# Editing a nanobody against a DUF7674 domain-containing protein

The surface that the nanobody covers on this DUF7674 domain-containing protein is made of several helices, an acidic loop and the C-terminal tail. It mixes aromatic side chains with small, polar and negatively charged ones.

Target sequence: MNNTLKEYLSYFFILSNEIEILLNEFEHEWGEDEDPPYIFLFSKVGKVIANNISYCDDKERLEIFSHIESGINSGDEYLSTAVATGLIEALVNTSDGNPELWDRIEDYLGTESKKYALAWKNFGQ

Starting nanobody: QVQLQESGGGLVQPGGSLRLSCAASGRIFGIGLASWFRQAPGKEREFVAVAIFVFGDTFYADSVQGRFTVSRDDAKNTVYLQMNSLKPEDTAVYYCAILARTPDTSFNLYWGQGTQVTVSS

Modelled complex:
Amino acid sequence: MNNTLKEYLSYFFILSNEIEILLNEFEHEWGEDEDPPYIFLFSKVGKVIANNISYCDDKERLEIFSHIESGINSGDEYLSTAVATGLIEALVNTSDGNPELWDRIEDYLGTESKKYALAWKNFGQ
Amino acid sequence: QVQLQESGGGLVQPGGSLRLSCAASGRIFGIGLASWFRQAPGKEREFVAVAIFVFGDTFYADSVQGRFTVSRDDAKNTVYLQMNSLKPEDTAVYYCAILARTPDTSFNLYWGQGTQVTVSS
Repeated sequence: MNNTLKEYLSYFFILSNEIEILLNEFEHEWGEDEDPPYIFLFSKVGKVIANNISYCDDKERLEIFSHIESGINSGDEYLSTAVATGLIEALVNTSDGNPELWDRIEDYLGTESKKYALAWKNFGQ
Repeated sequence: QVQLQESGGGLVQPGGSLRLSCAASGRIFGIGLASWFRQAPGKEREFVAVAIFVFGDTFYADSVQGRFTVSRDDAKNTVYLQMNSLKPEDTAVYYCAILARTPDTSFNLYWGQGTQVTVSS
């Protein structure tokens, strides 16, 4: 796995053990492939974040979504794309049909994160 | 139900070209993302390419960069992988994955069954 992406995702391990399990399963499935499908891993992580955000306080939410914003603005093309597409799409998708969850997510999204989230939310509508 | 059908595989000589197709059947509003993967015998599945149609971005594995191109035909709900300058190392079963929105759900990820590409003299 790319060390930059692995280090970035390790930030979320404190949110749920499930995220570390996902990373380990991904490494086993794709092994030492040159270019694993990181977007799909980030999608699974985004789903876990969305499912756990209600158990976080305001400080924790601000920190989580600030980290998401920093990934988009990182200047690393793979990382920013994986966040904007995989992780952000999963936040939107998981909140579908749950306006209370969406409001909580939207309230904490940074500027670039919200741009991508609204693009996903409005696509095909 | 959305179902994917890959086609366009086959036997080709080194240096040749093939175009793979991944056609979605069923009711979809659009394809937000399409990805191609491949698996050679005895090897793990590897990423080939992804096109993120929502934003117009595409990314390729280093081993195929400059040789392969992802595109789509929205009228046919079909995604393509154009493969040029093929090498024996490109021999594999190729799979497509499509993230598509349906009338009943937000986005869902769908996988195809795979199509064989063999690059050999």

Residues are numbered sequentially along each chain, without an antibody numbering scheme. Every structure and outcome here is a computed view of the interface, and none is a laboratory measurement. Each trial edits the working design, the best so far, and is compared with it. The starting nanobody has no reliably predicted binding position.

## F29S and L109W

With F29S in CDR1 and L109W in CDR3, the nanobody ranks higher. It now settles into a defined position, where S29 grazes the target's G124 and W109 lies against the target's F40. This trial cannot divide the credit between the edits, and both are carried forward.

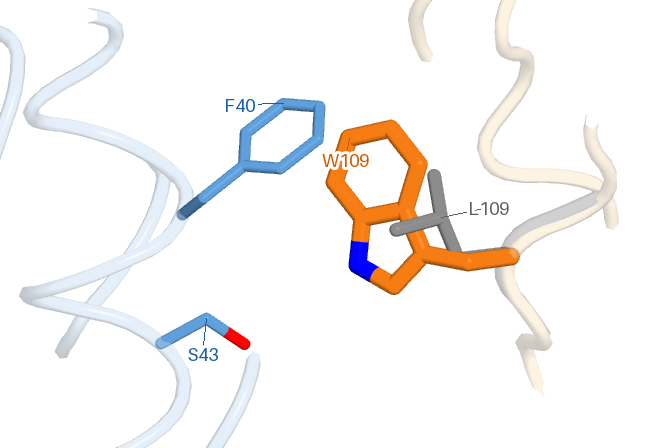
L109W beside target F40 and S43, with the old side chain gray, the new one orange and target residues blue. Throughout, dashed lines are the polar contacts of just the one model drawn; some don't hold up in repeat predictions, and the text doesn't count them.

## I52R

The CDR2 edit I52R is predicted to be deleterious. I52 rests on the target's T85, whereas the arginine variant cannot be placed with confidence. A long, charged side chain probably fits poorly where a compact hydrocarbon meets the helix. Isoleucine stays.

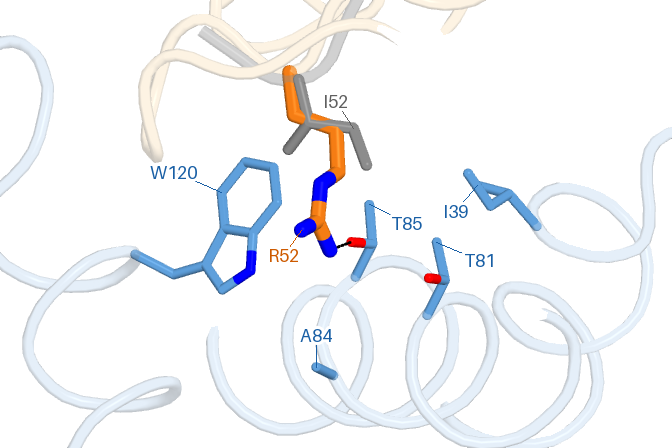
I52R among target I39, T81, A84, T85 and W120.

## F55Y and R101Y

Combining F55Y in CDR2 with R101Y in CDR3 scores far below the working design. F55 lies against the target's Y116, A119 and W120, while R101 hydrogen-bonds to the backbone of target F123 and leans on Q125. The variant has no dependable pose. Either a hydroxyl in a nonpolar patch or the loss of arginine's hydrogen bond could be responsible, and neither edit is kept.

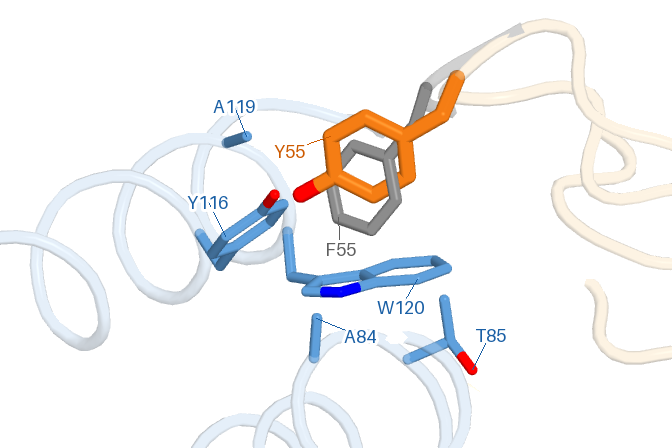
F55Y with target A84, T85, Y116, A119 and W120.

## D57R

D57R, in CDR2, is predicted to bind much better. The aspartate has no consistent partner, but arginine hydrogen-bonds to the target's T81 and Y116. The binder's I52 gains contact with target W120 and its F55 with A84, although its W111 leaves F40. Arginine's reach and hydrogen-bond donors plausibly anchor the loop, and its charge may suit this acidic target. R57 joins the working design.

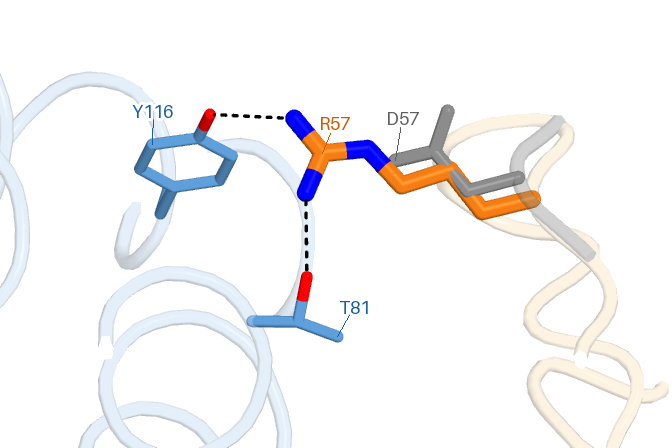
D57R beside target T81 and Y116.

## G30S

The design ranks lower with G30S in CDR1. Glycine only brushes the target's F123 and G124, and serine sits more closely on F123. The binder's S29, however, loses a hydrogen bond to the G124 backbone. Its I52 moves from target W120 to I39, and its W111 returns to F40. Glycine may permit a loop shape that presents S29 well, and it is retained.

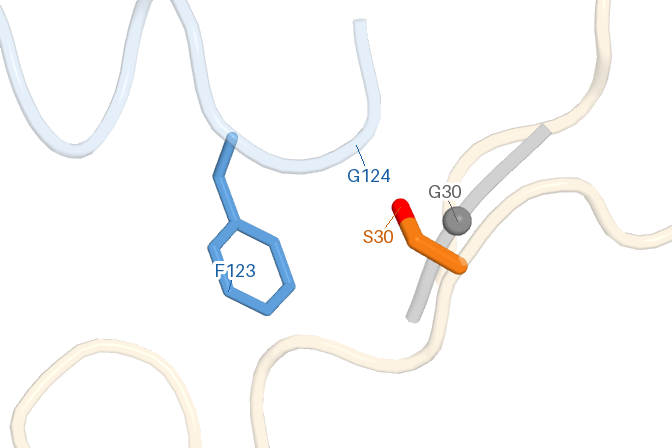
G30S next to target F123 and G124.

## S29F

Restoring the CDR1 phenylalanine with S29F is predicted to be strongly deleterious. The ring lies on the target's G124 but does not keep serine's hydrogen bond to that backbone. Elsewhere, the binder's S35 loses target F40, while its S106 gains a hydrogen bond to D96. This isolated reversal supports serine's part in the first gain, probably because exposed backbone suits a small polar partner. S29 remains.

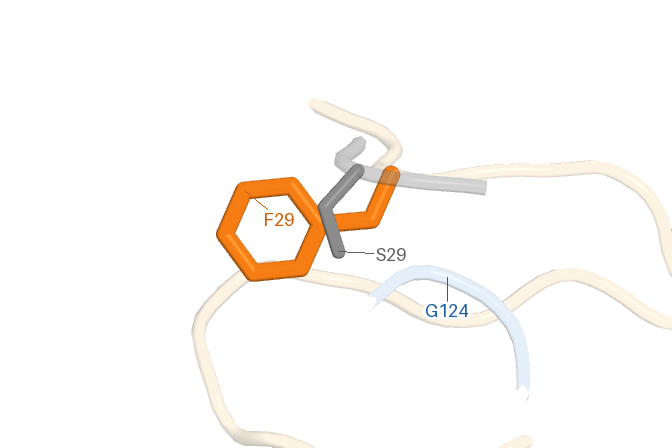
S29F beside target G124.

## W109L

W109L returns this CDR3 position to leucine and scores above the working design. Both side chains rest on the target's F40, so the contacts do not explain the difference. Leucine may simply cover the ring with less crowding. It is carried forward, a reminder that an edit in a successful pair need not be the better choice itself.

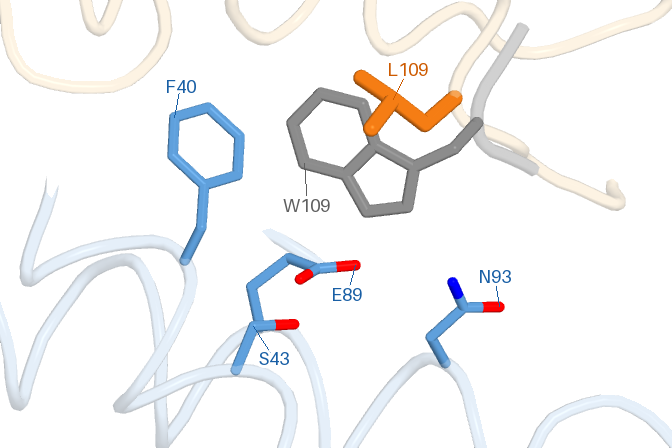
W109L with target F40, S43, E89 and N93.

## V54P

A proline in CDR2, V54P, ranks far lower. Valine contacts the target's A119, W120 and F123, and proline keeps only the aromatic residues. The neighboring F55 takes up A119 but loses A84 and T85, while the binder's S106 gains a backbone hydrogen bond to target D96. Proline's constrained backbone appears to draw F55 away from the helix it covers. Valine stays.

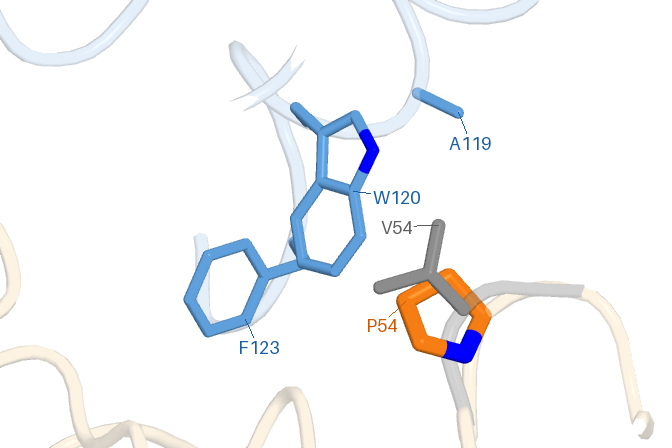
V54P against target A119, W120 and F123.

## G30R, S35N and F55L

Together, G30R and S35N in CDR1 and F55L in CDR2 are predicted to bind much worse. In the working design, G30 skims the target's tail, S35 meets its F40, and F55 spans its A84, T85, Y116 and W120. The variant has no trustworthy placement. Crowding in CDR1 and a smaller side chain at 55 are both plausible causes, and all the edits are dropped.

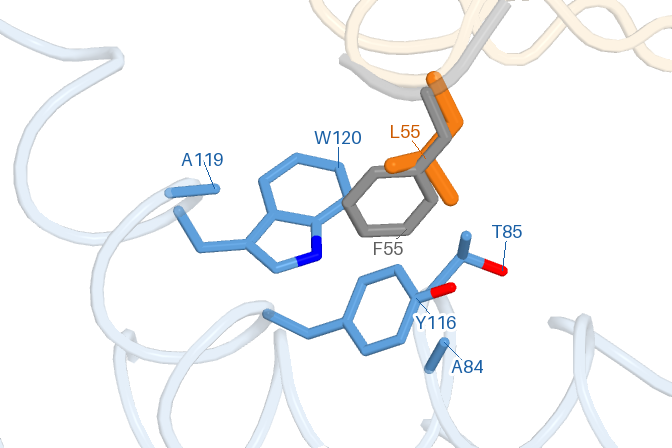
F55L among target A84, T85, Y116, A119 and W120.

## G30E, F55L and F107Y

The combination of G30E in CDR1, F55L in CDR2 and F107Y in CDR3 scores far below the working design. Besides altering 30 and 55 again, it adds a hydroxyl to F107, which lies against the target's E89, V92, N93 and F123 and makes a backbone hydrogen bond to N93. No convincing pose emerges, so the blame cannot be assigned. The set is discarded.

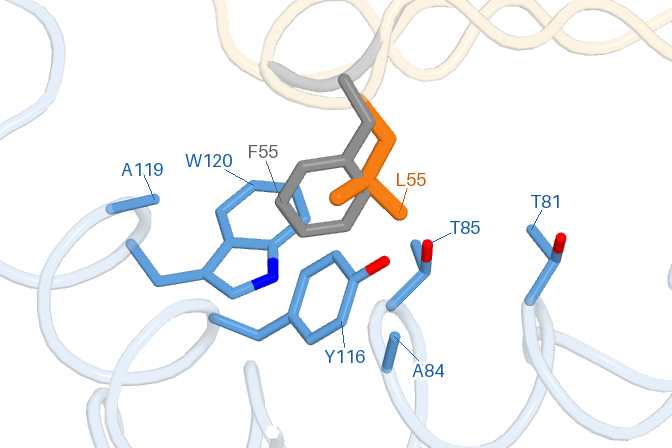
F55L, with the variant laid onto the earlier design's pose, near target T81, A84, T85, Y116, A119 and W120.

## G32A and V54P

Pairing G32A in CDR1 with V54P in CDR2 ranks lower. Alanine presses on the target's W120 and F123, which glycine hardly reaches, and S29 settles against G124. With proline, position 54 again loses target A119, and F55 loses A84 and T85. The binder's L99 also leaves W120. The drop is smaller than with V54P alone, so alanine may partly compensate, but neither edit is adopted.

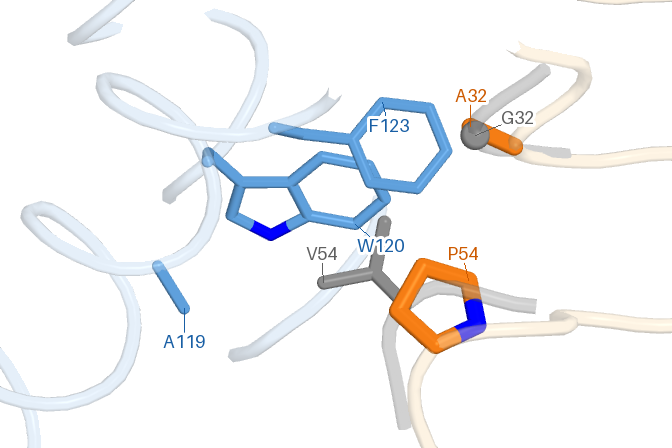
V54P and G32A with target A119, W120 and F123.

## L99N and S106G

The CDR3 edits L99N and S106G are predicted to be highly deleterious as a pair. Leucine lies against the target's E89 and W120, whereas asparagine only grazes E89. S106 lightly touches target D96, and glycine is similarly peripheral, near N93 and D96. The binder's S35 also loses F40. Reduced packing or a looser loop could contribute, but neither is isolated. The working design is unchanged.

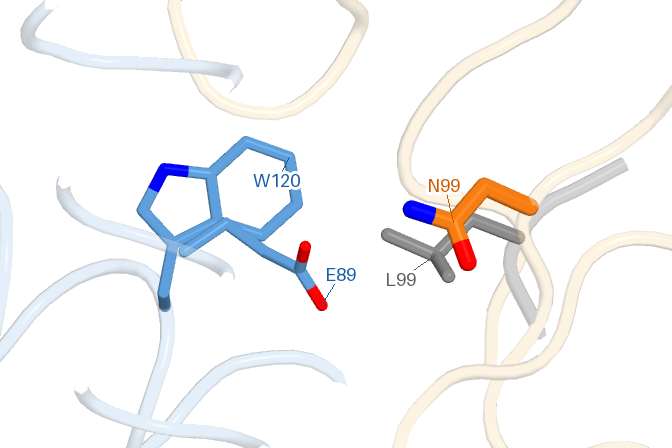
L99N beside target E89 and W120.

## G30E, R57K and L99Y

With G30E in CDR1, R57K in CDR2 and L99Y in CDR3, the nanobody ranks far lower. The edits place an acid near the target's tail, replace the arginine that hydrogen-bonds to its T81, and add bulk beside its E89 and W120. The binding position becomes uncertain, which leaves the cause unresolved. None is kept.

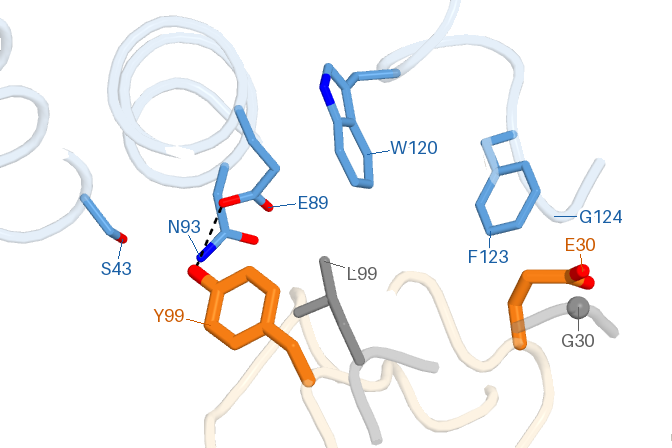
L99Y and G30E with target S43, E89, N93, W120, F123 and G124.

## I31M, V54M and L99D

I31M in CDR1, V54M in CDR2 and L99D in CDR3 are together predicted to bind better. M31, like isoleucine, only brushes the target's F123. M54 keeps valine's contacts with A119, W120 and F123, and its flexibility may suit that patch. D99 gives up leucine's packing and sits near the like charge of target E89, normally an unfavorable arrangement. The binder's S29 gains packing on G124, while its I52 loses W120. These contacts do not clearly account for the gain, and no single edit can claim it. All are carried forward.

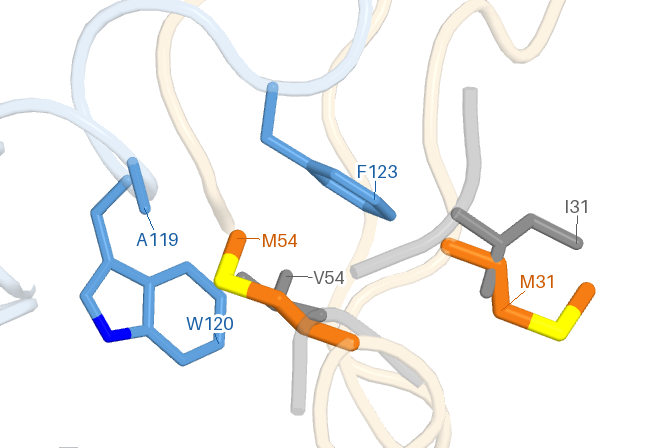
V54M and I31M beside target A119, W120 and F123.

## V50P

V50P, in CDR2, scores far below the working design. Valine makes only glancing contact with the target's I39, yet the proline variant has no reliable pose. Proline lacks a backbone NH and may disturb the strand that supports the loop. Valine is retained.

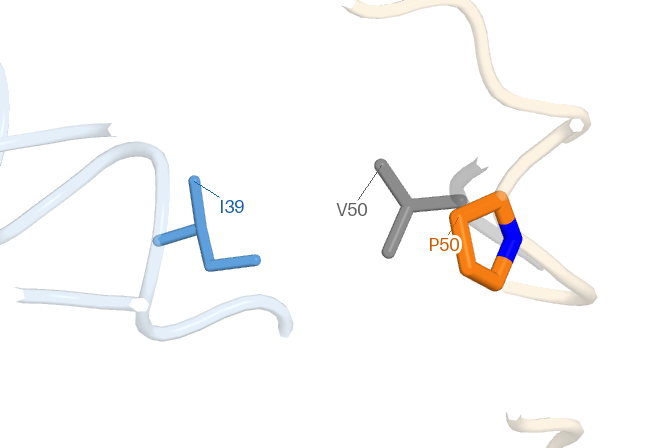
V50P, with the variant laid onto the earlier design's pose, near target I39.

## The resulting design

The best design overall carries F29S, I31M, V54M, D57R and L99D. It ranks far above the starting nanobody, and its interface is predicted with confidence.

Final nanobody: QVQLQESGGGLVQPGGSLRLSCAASGRISGMGLASWFRQAPGKEREFVAVAIFMFGRTFYADSVQGRFTVSRDDAKNTVYLQMNSLKPEDTAVYYCAIDARTPDTSFNLYWGQGTQVTVSS

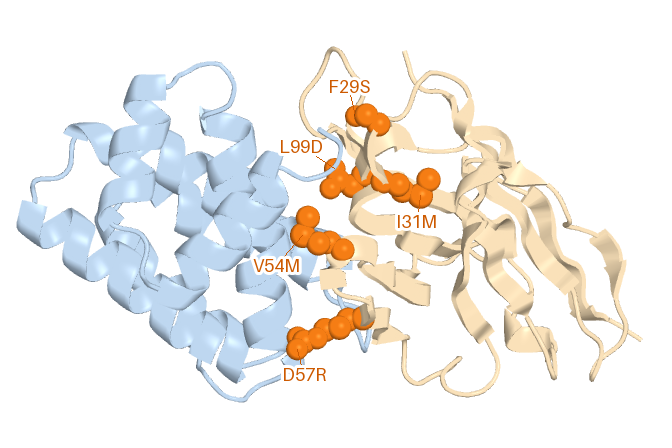
The whole final complex, with the target pale blue, the binder pale orange and side chains that differ from the start as orange spheres.

## What this target wants from a binder

The predictions favor hydrophobic coverage of the target's A84, T85, Y116, A119, W120 and F123, supplied by the binder's I52, M54, F55 and F107. Valine also serves at 54. The phenylalanines at 55 and 107 are replaced only alongside other edits, so their individual importance is inferred. At target F40, leucine is preferred to tryptophan at binder position 109, with L33, S35 and F37 completing the cover.

The clearest polar preferences are arginine at 57, hydrogen-bonding to target T81, and serine at 29, bonding to the G124 backbone. The binder's R101 also holds the backbone of target K121 and F123. Untested contacts extend the modelled interface: framework R45 forms a salt bridge with target E29, framework F47 lies on D35 and P37, and CDR2's F59 covers E77, Y78 and T81.

The predictions disfavor proline at 50 or 54, arginine at 52 and phenylalanine at 29. They also favor keeping glycine at 30, where every replacement appears in a lower-ranking design, though only serine is tried alone. D99 belongs to the best design, but that does not establish a preference for an acid beside target E89.